User: The target is a bacterial DUF86 domain-containing protein: MSTQDKDISIYFKHIKDSCNRIGRFIRGVSYSKLLGDELIQNAVIRQLEVIGEATRQIPQEVRAKYKQVNWDDIVGMRDKLVHDYIGVDLEVVWKASTTDVPILRKLILKILKEDFI

The starting binder is an antibody Fv: VH: EVQLQESGPSLVKPSQTLSLTCSVTGDEVEFGFWSWIRKFPGNKLEYMGYIDEDGGTKYHPSLKSRISITRDTSKNQYYLQLNSVTTEDTATYYCASGADAVWGAGTTVTVSS VL: DIVLTQSPATLSVTPGDSVSLSCRASQSSESKLHWYQQKSHESPRLLIKYTSNLMSGIPSRFSGSGSGTDFTLSINSVETEDFGMYFCQQYHNGILTFGGGTKLEIK

In silico complex, binder last:
Amino acid sequence: MSTQDKDISIYFKHIKDSCNRIGRFIRGVSYSKLLGDELIQNAVIRQLEVIGEATRQIPQEVRAKYKQVNWDDIVGMRDKLVHDYIGVDLEVVWKASTTDVPILRKLILKILKEDFI
Amino acid sequence: EVQLQESGPSLVKPSQTLSLTCSVTGDEVEFGFWSWIRKFPGNKLEYMGYIDEDGGTKYHPSLKSRISITRDTSKNQYYLQLNSVTTEDTATYYCASGADAVWGAGTTVTVSS
Amino acid sequence: DIVLTQSPATLSVTPGDSVSLSCRASQSSESKLHWYQQKSHESPRLLIKYTSNLMSGIPSRFSGSGSGTDFTLSINSVETEDFGMYFCQQYHNGILTFGGGTKLEIK
């Protein structure tokens, strides 16, 4: 029926939801607490993976319309966080969750508010 | 699952300020944008405005002089104030999530002497 | 500002009839026209996004079409649960605008 059978706004909403979850998980959390708490670590890392997966589902032509989002950084961040078996750098996790995710969340909310409702 | 619930008075006198609260569960007011919509007798809907993640607001031009939308992220609530109401402000008021198209159940407010 | 004009204001039908509800925009929406249903004593429910994208859980008897300024919501074989108000909605310059509504009622 529709020439666009897939509502691509759902991927932006998934990114938003994961950003919000990360914000909740680290609320009041210091870097030293993150280093010592595997539950928080794993919760944040999982949500960063979801952000990367949702980003890859957004068609390239759609991503090209939103140049204010650094799509390569989002994909690159996921790769730095998830190596084959080990190699998670918790300083990178901390920077992503406290700096990069809040910026991404604001950009995603702006896109949703202006173009998708 | 996000849920929104309106609360406030069901009766307000003309010239007073209408004040409503929207309580949000299942999502964070801090991290989204949140709307007020009203439905008049006769089933016409009017979008009143929103508050965004930075606390910025956007209002319908016809209401801009009388409306204020605010939030309290520590209570996970956001609020509507509509000043100097008249009987023409009698309506069912809804709060709604901007990102998820989820609406509250609505609260009916009558403006009458 | 955008004005959305819905017609007819009321549409009386018998269950089983197929119907079309019209929405005309004063300016092109570029397929950003949405449809809501509101039944008695309920909140509005989003049926269709972007002219023709049926929301999850909405029966396939509902469909949307249109382009430019003219849009249609179609219901094939109306069921008793479909009676209620239908609104079109468009986003423009940060403000959502609703049409005046069409009441779908039993004949």

Where does it sit on the target?

Advisor: On a mostly helical surface rich in lysine and arginine, extending to the target's terminal Phe116 and Ile117. Every structure and binding outcome here is a computed prediction, not a measurement. HC and LC mark the binder's heavy and light chains, each numbered sequentially.

User: Does HC Asp54Glu strengthen the binder's hold on the target?

Advisor: No, predicted binding gets weaker. HC Asp54, in CDR-H2, forms a salt bridge with target Lys106. Glutamate keeps the charge, so its extra length may be the problem, but the mutant's placement is too uncertain to tell. The starting design stays.

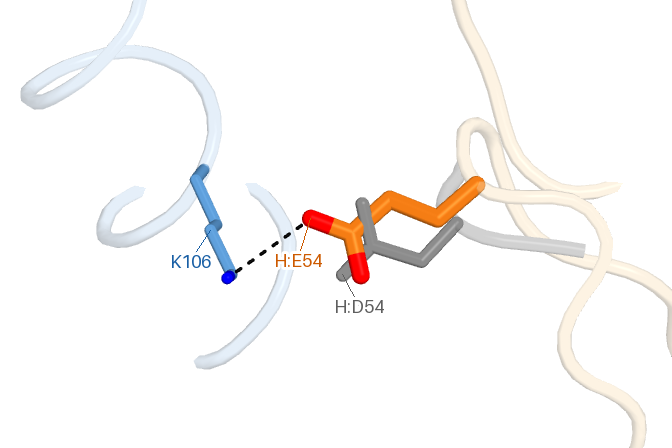
HC Asp54Glu beside target Lys106, with the old side chain gray, the new one orange and the target blue. The close-ups each come from a single predicted structure, whose polar contacts are dashed; the discussion ignores those that don't recur across predictions.

User: Do HC Phe31Ile and LC Tyr91Val together leave binding intact?

Advisor: Yes, predicted binding is essentially untouched, though the binder shifts. In CDR-H1, isoleucine loses the ring's contacts with target Asn20, Gly23 and Arg105. In CDR-L3, valine keeps target Ile117 but trades Glu114 and a hydrogen bond to the Lys113 backbone for Asp115. New contacts may compensate, such as HC Glu53 pairing with target Lys16 instead of Lys113. Neither mutation is kept.

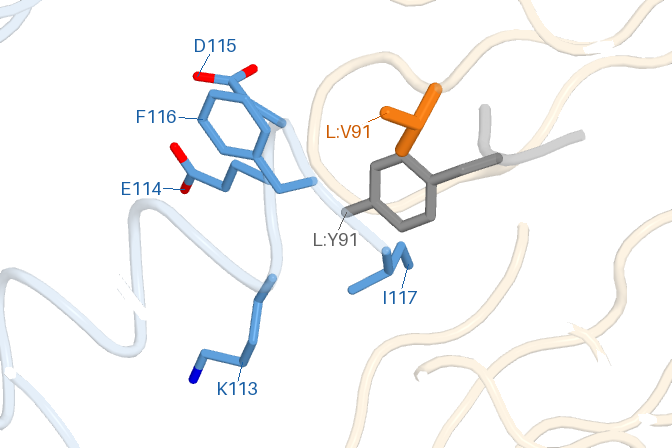
LC Tyr91Val with target residues Lys113 through Ile117.

User: Explain what HC Gly98Leu does to binding.

Advisor: It greatly enhances predicted binding. This CDR-H3 glycine only grazes target Ile117, whereas leucine rests against it, probably filling a hydrophobic gap. Salt bridges also appear from HC Asp27 to target Arg24 and from HC Asp100 to target Lys13. This mutant becomes the best design so far.

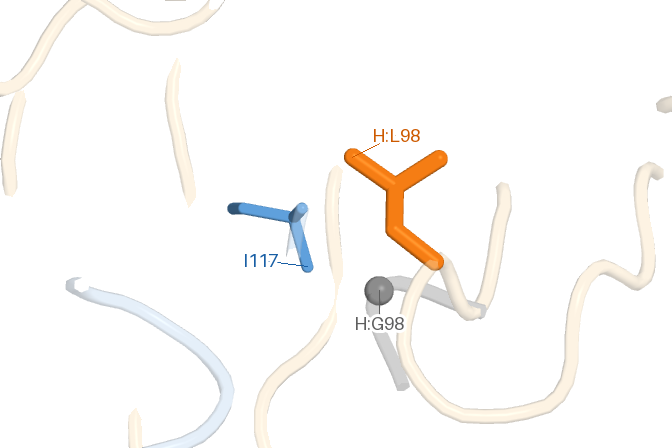
HC Gly98Leu beside target Ile117.

User: Verdict on HC Asp54Thr with LC Tyr91Phe?

Advisor: Detrimental in the prediction, so both are dropped. Threonine gives up the salt bridge to target Lys106, while phenylalanine preserves the tyrosine's contacts with target Glu114 and Ile117. The lost bridge is a plausible cause, but the two effects cannot be separated.

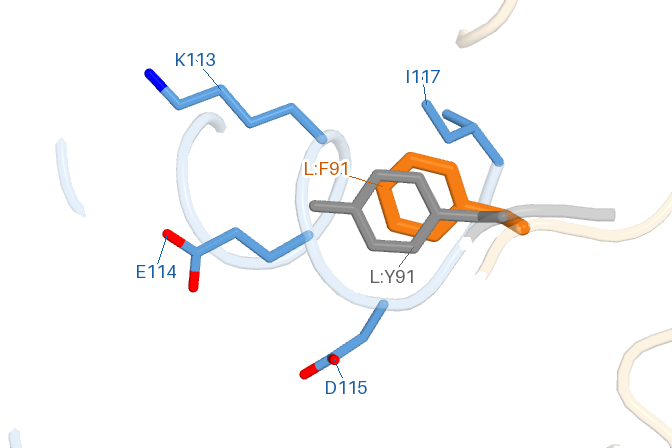
LC Tyr91Phe with target Lys113, Glu114, Asp115 and Ile117.

User: What consequence does LC Leu96Trp have?

Advisor: Modelled binding becomes weaker. Either CDR-L3 side chain touches target Ile117, but HC Phe31 loses target Gly23 and LC Tyr50 loses target Asp7. The bulky indole may nudge the interface out of register. Leucine stays.

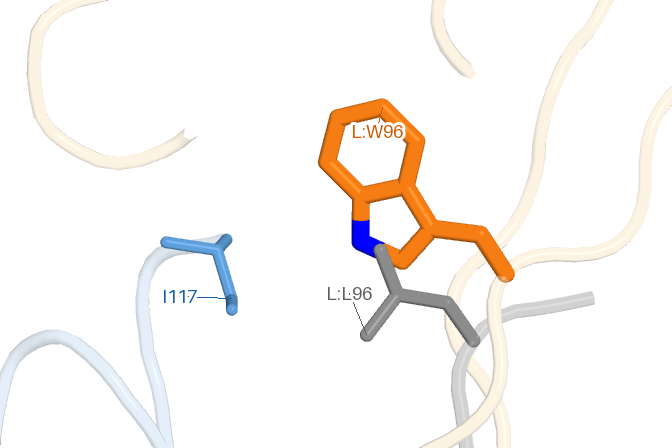
LC Leu96Trp beside target Ile117.

User: Do HC Asp52Gln and LC Tyr50Leu leave binding unchanged?

Advisor: No, predicted binding goes down. In CDR-H2, glutamine replaces a salt bridge to target Lys113 with a hydrogen bond. In CDR-L2, leucine retains target Phe116 but loses Asp7. HC Asp27, Glu53 and Asp54 also lose salt bridges. Either mutation could be responsible, and neither is kept.

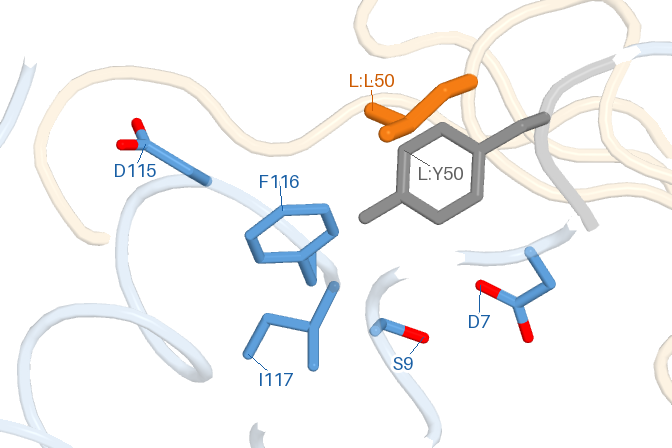
LC Tyr50Leu among target residues including Asp7, Ser9 and Phe116.

User: Does HC Asp52Thr strengthen the hold?

Advisor: No, computed binding gets much weaker, so aspartate stays. No reliable arrangement emerges, but neutral threonine cannot form the salt bridge with target Lys113. Together with the glutamine mutant, this suggests the charge matters here.

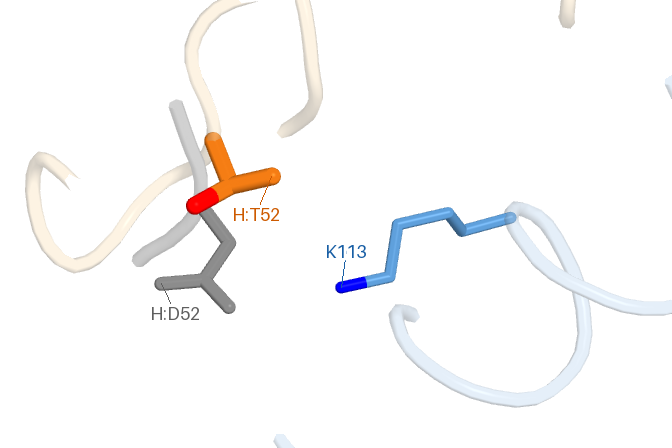
HC Asp52Thr beside target Lys113.

User: Do HC Gly32Asn and LC Asn53Ser leave binding intact?

Advisor: Yes, and they are predicted to improve it. In CDR-H1, glycine skims target Leu109, and asparagine adds only a light touch on Lys16. In CDR-L2, serine preserves the contact with target Asp7 and the hydrogen bond to the Asp5 backbone. The benefit may be indirect: HC Ala99 now meets target Lys16, and HC Asp27 no longer lies close to the like-charged target Asp17. Neither mutation can be credited alone, and both carry forward.

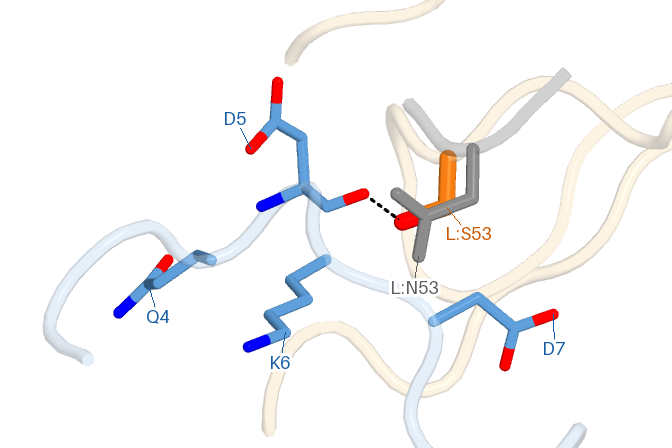
LC Asn53Ser with target residues Gln4 through Asp7.

User: Explain what HC Phe33Thr does.

Advisor: It severely impairs predicted binding and leaves the binder's position uncertain. This CDR-H1 ring nestles among target Leu109, Leu112, Lys113 and Ile117, a largely hydrophobic patch that threonine is probably too small and polar to cover. Phenylalanine stays.

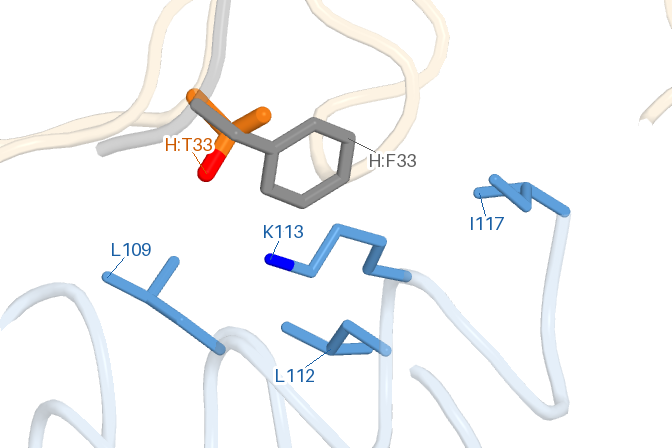
HC Phe33Thr with target Leu109, Leu112, Lys113 and Ile117.

User: Verdict on LC Ser31Asn?

Advisor: Neutral, as modelled. Neither side chain makes a lasting target contact from this CDR-L1 position, so the swap probably has little to act on. It is not kept.

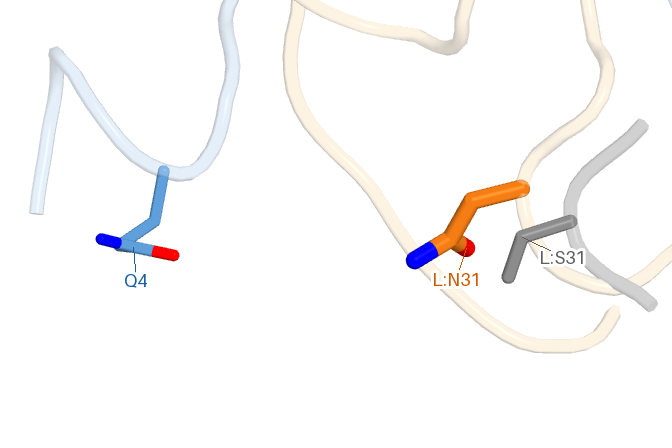
LC Ser31Asn with target Gln4.

User: What consequence does HC Asn32Tyr have?

Advisor: Predicted binding becomes much weaker. Tyrosine presses against target Lys16 and Leu109, which asparagine only brushes, but HC Asp27 loses its hydrogen bond to target Asn20 and its salt bridge to Arg24. Making room for the ring seems to cost more than it earns, so asparagine stays.

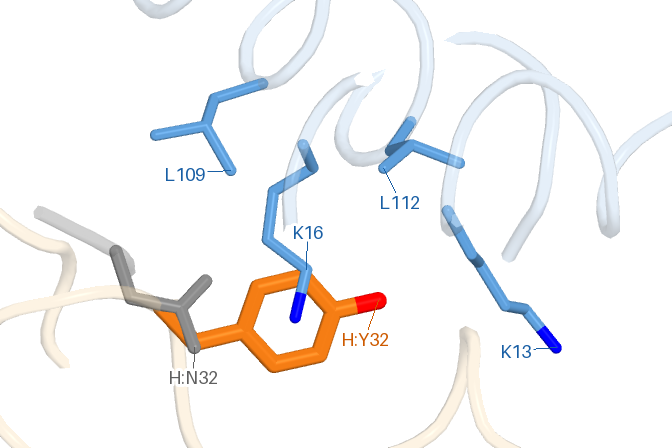
HC Asn32Tyr with target Lys13, Lys16, Leu109 and Leu112.

User: Does HC Asp100Asn leave binding unchanged?

Advisor: No, computed binding goes down. This CDR-H3 aspartate forms salt bridges with target Lys13 and Lys16. Asparagine, similar in shape but neutral, still touches Lys13 and forfeits the bridges. Their attraction apparently outweighs any repulsion from nearby target Asp17. Aspartate stays.

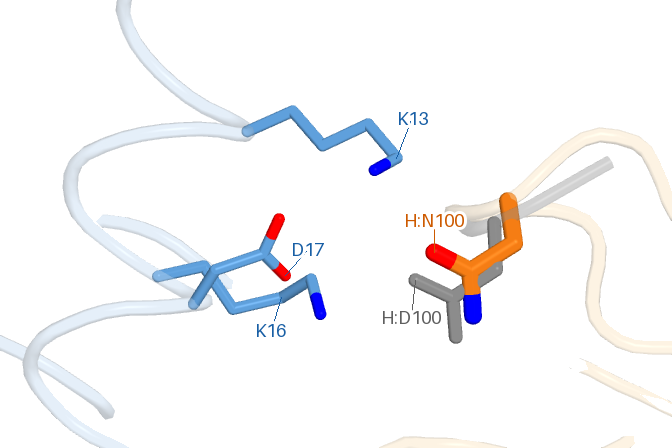
HC Asp100Asn with target Lys13, Lys16 and Asp17.

User: Does HC Phe31Val strengthen the hold?

Advisor: No, predicted binding gets far weaker, and valine is dropped. It still reaches target Asn20 and Arg105, but contact with Gly23 and a backbone hydrogen bond to Asn20 disappear. HC Asp27 also loses target Asn20, and HC Phe33 loses target Leu109. The ring may brace CDR-H1 in this arrangement; isoleucine is tolerated in the earlier mutant, but with another mutation and a shifted binder.

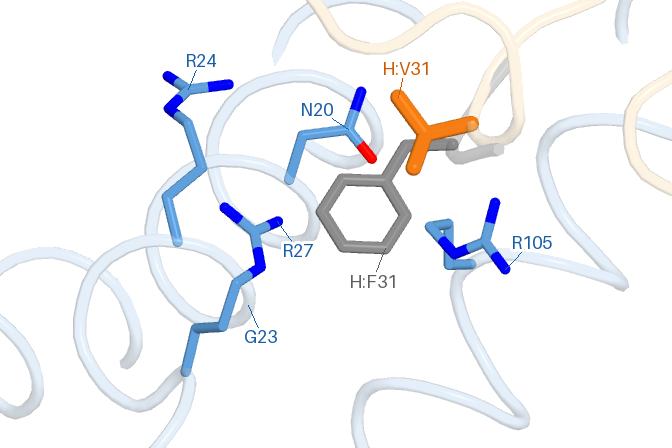
HC Phe31Val among target residues including Asn20, Gly23 and Arg105.

User: Do HC Asn32Pro and LC His34Arg leave binding intact?

Advisor: No, they sharply impair modelled binding. Proline leans on target Lys16. In CDR-L1, histidine skims target Phe116 and Ile117, whereas arginine hydrogen-bonds to the Ile117 backbone. The binder shifts, and HC Asp27 loses target Asn20 and Arg24. Proline's rigidity or arginine's bulk and charge could be at fault. Neither is kept.

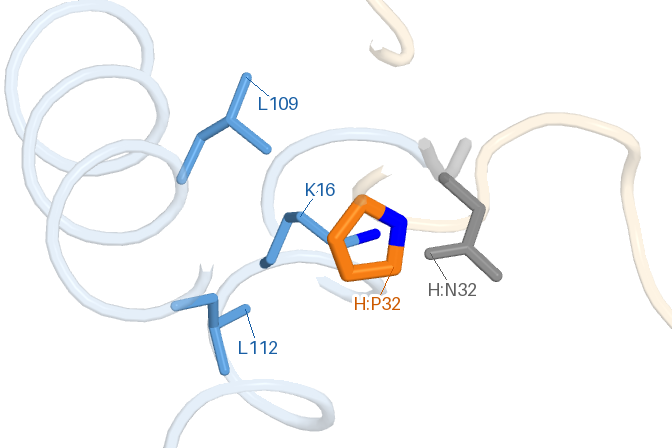
HC Asn32Pro with target Lys16, Leu109 and Leu112, the old binder overlaid on the new pose.

User: Explain what HC Phe31Tyr with LC Ser31Asn does.

Advisor: The pair leaves predicted binding about the same. Tyrosine reproduces the contacts with target Asn20, Gly23 and Arg105, backbone hydrogen bond included, suggesting that either ring fits. LC Asn31 again finds no consistent partner. The best design so far stands.

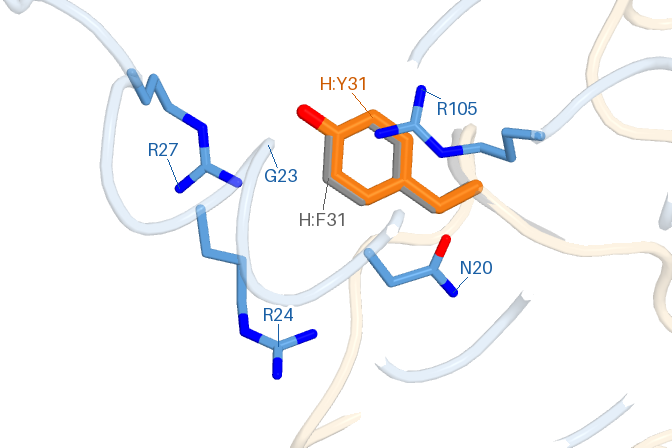
HC Phe31Tyr among target residues including Asn20, Gly23 and Arg105.

User: Verdict on HC Glu28Phe?

Advisor: Beneficial in the prediction, and it is kept. This CDR-H1 glutamate touches target Arg24 and forms a salt bridge with Arg27; phenylalanine lies against both. Arginine's flat guanidinium group and long chain suit an aromatic partner, perhaps better than an exposed charge does, and HC Glu30 still pairs with target Arg27.

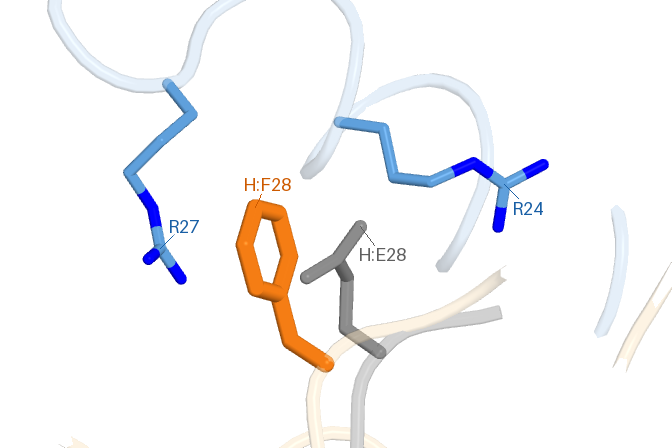
HC Glu28Phe with target Arg24 and Arg27.

User: Which design is best overall?

Advisor: The one carrying HC Glu28Phe, HC Gly32Asn, HC Gly98Leu and LC Asn53Ser, predicted to bind far better than the start: VH: EVQLQESGPSLVKPSQTLSLTCSVTGDFVEFNFWSWIRKFPGNKLEYMGYIDEDGGTKYHPSLKSRISITRDTSKNQYYLQLNSVTTEDTATYYCASLADAVWGAGTTVTVSS VL: DIVLTQSPATLSVTPGDSVSLSCRASQSSESKLHWYQQKSHESPRLLIKYTSSLMSGIPSRFSGSGSGTDFTLSINSVETEDFGMYFCQQYHNGILTFGGGTKLEIK

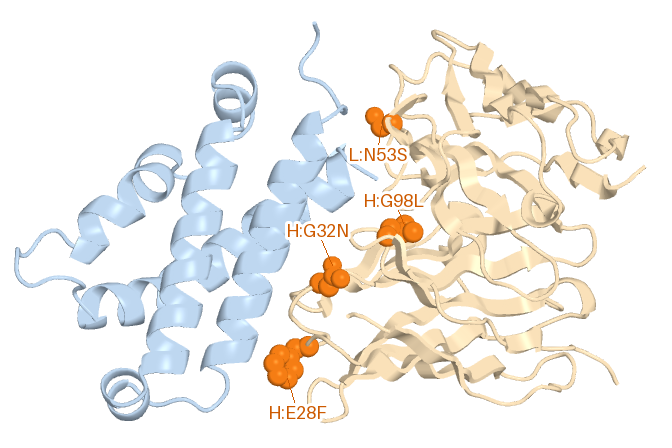
The final complex, with the target pale blue, the binder pale orange and the changed side chains as orange spheres.

User: What does this target want from a binder?

Advisor: The predictions favor hydrophobic cover around target Leu109, Leu112 and Ile117: phenylalanine at HC 33, with leucines at HC 98 and LC 96 against Ile117. They also favor phenylalanine or tyrosine at HC 31, over target Asn20, Gly23 and Arg105, and phenylalanine at HC 28, against target Arg24 and Arg27. Aspartates at HC 52, 54 and 100 suit target Lys113, Lys106, and Lys13 with Lys16, respectively.

The predictions argue against neutralizing those aspartates, lengthening HC 54, or shrinking the rings to valine at HC 31 or threonine at HC 33. They also disfavor bulky rings at HC 32 and LC 96, where added size seems to disturb contacts elsewhere.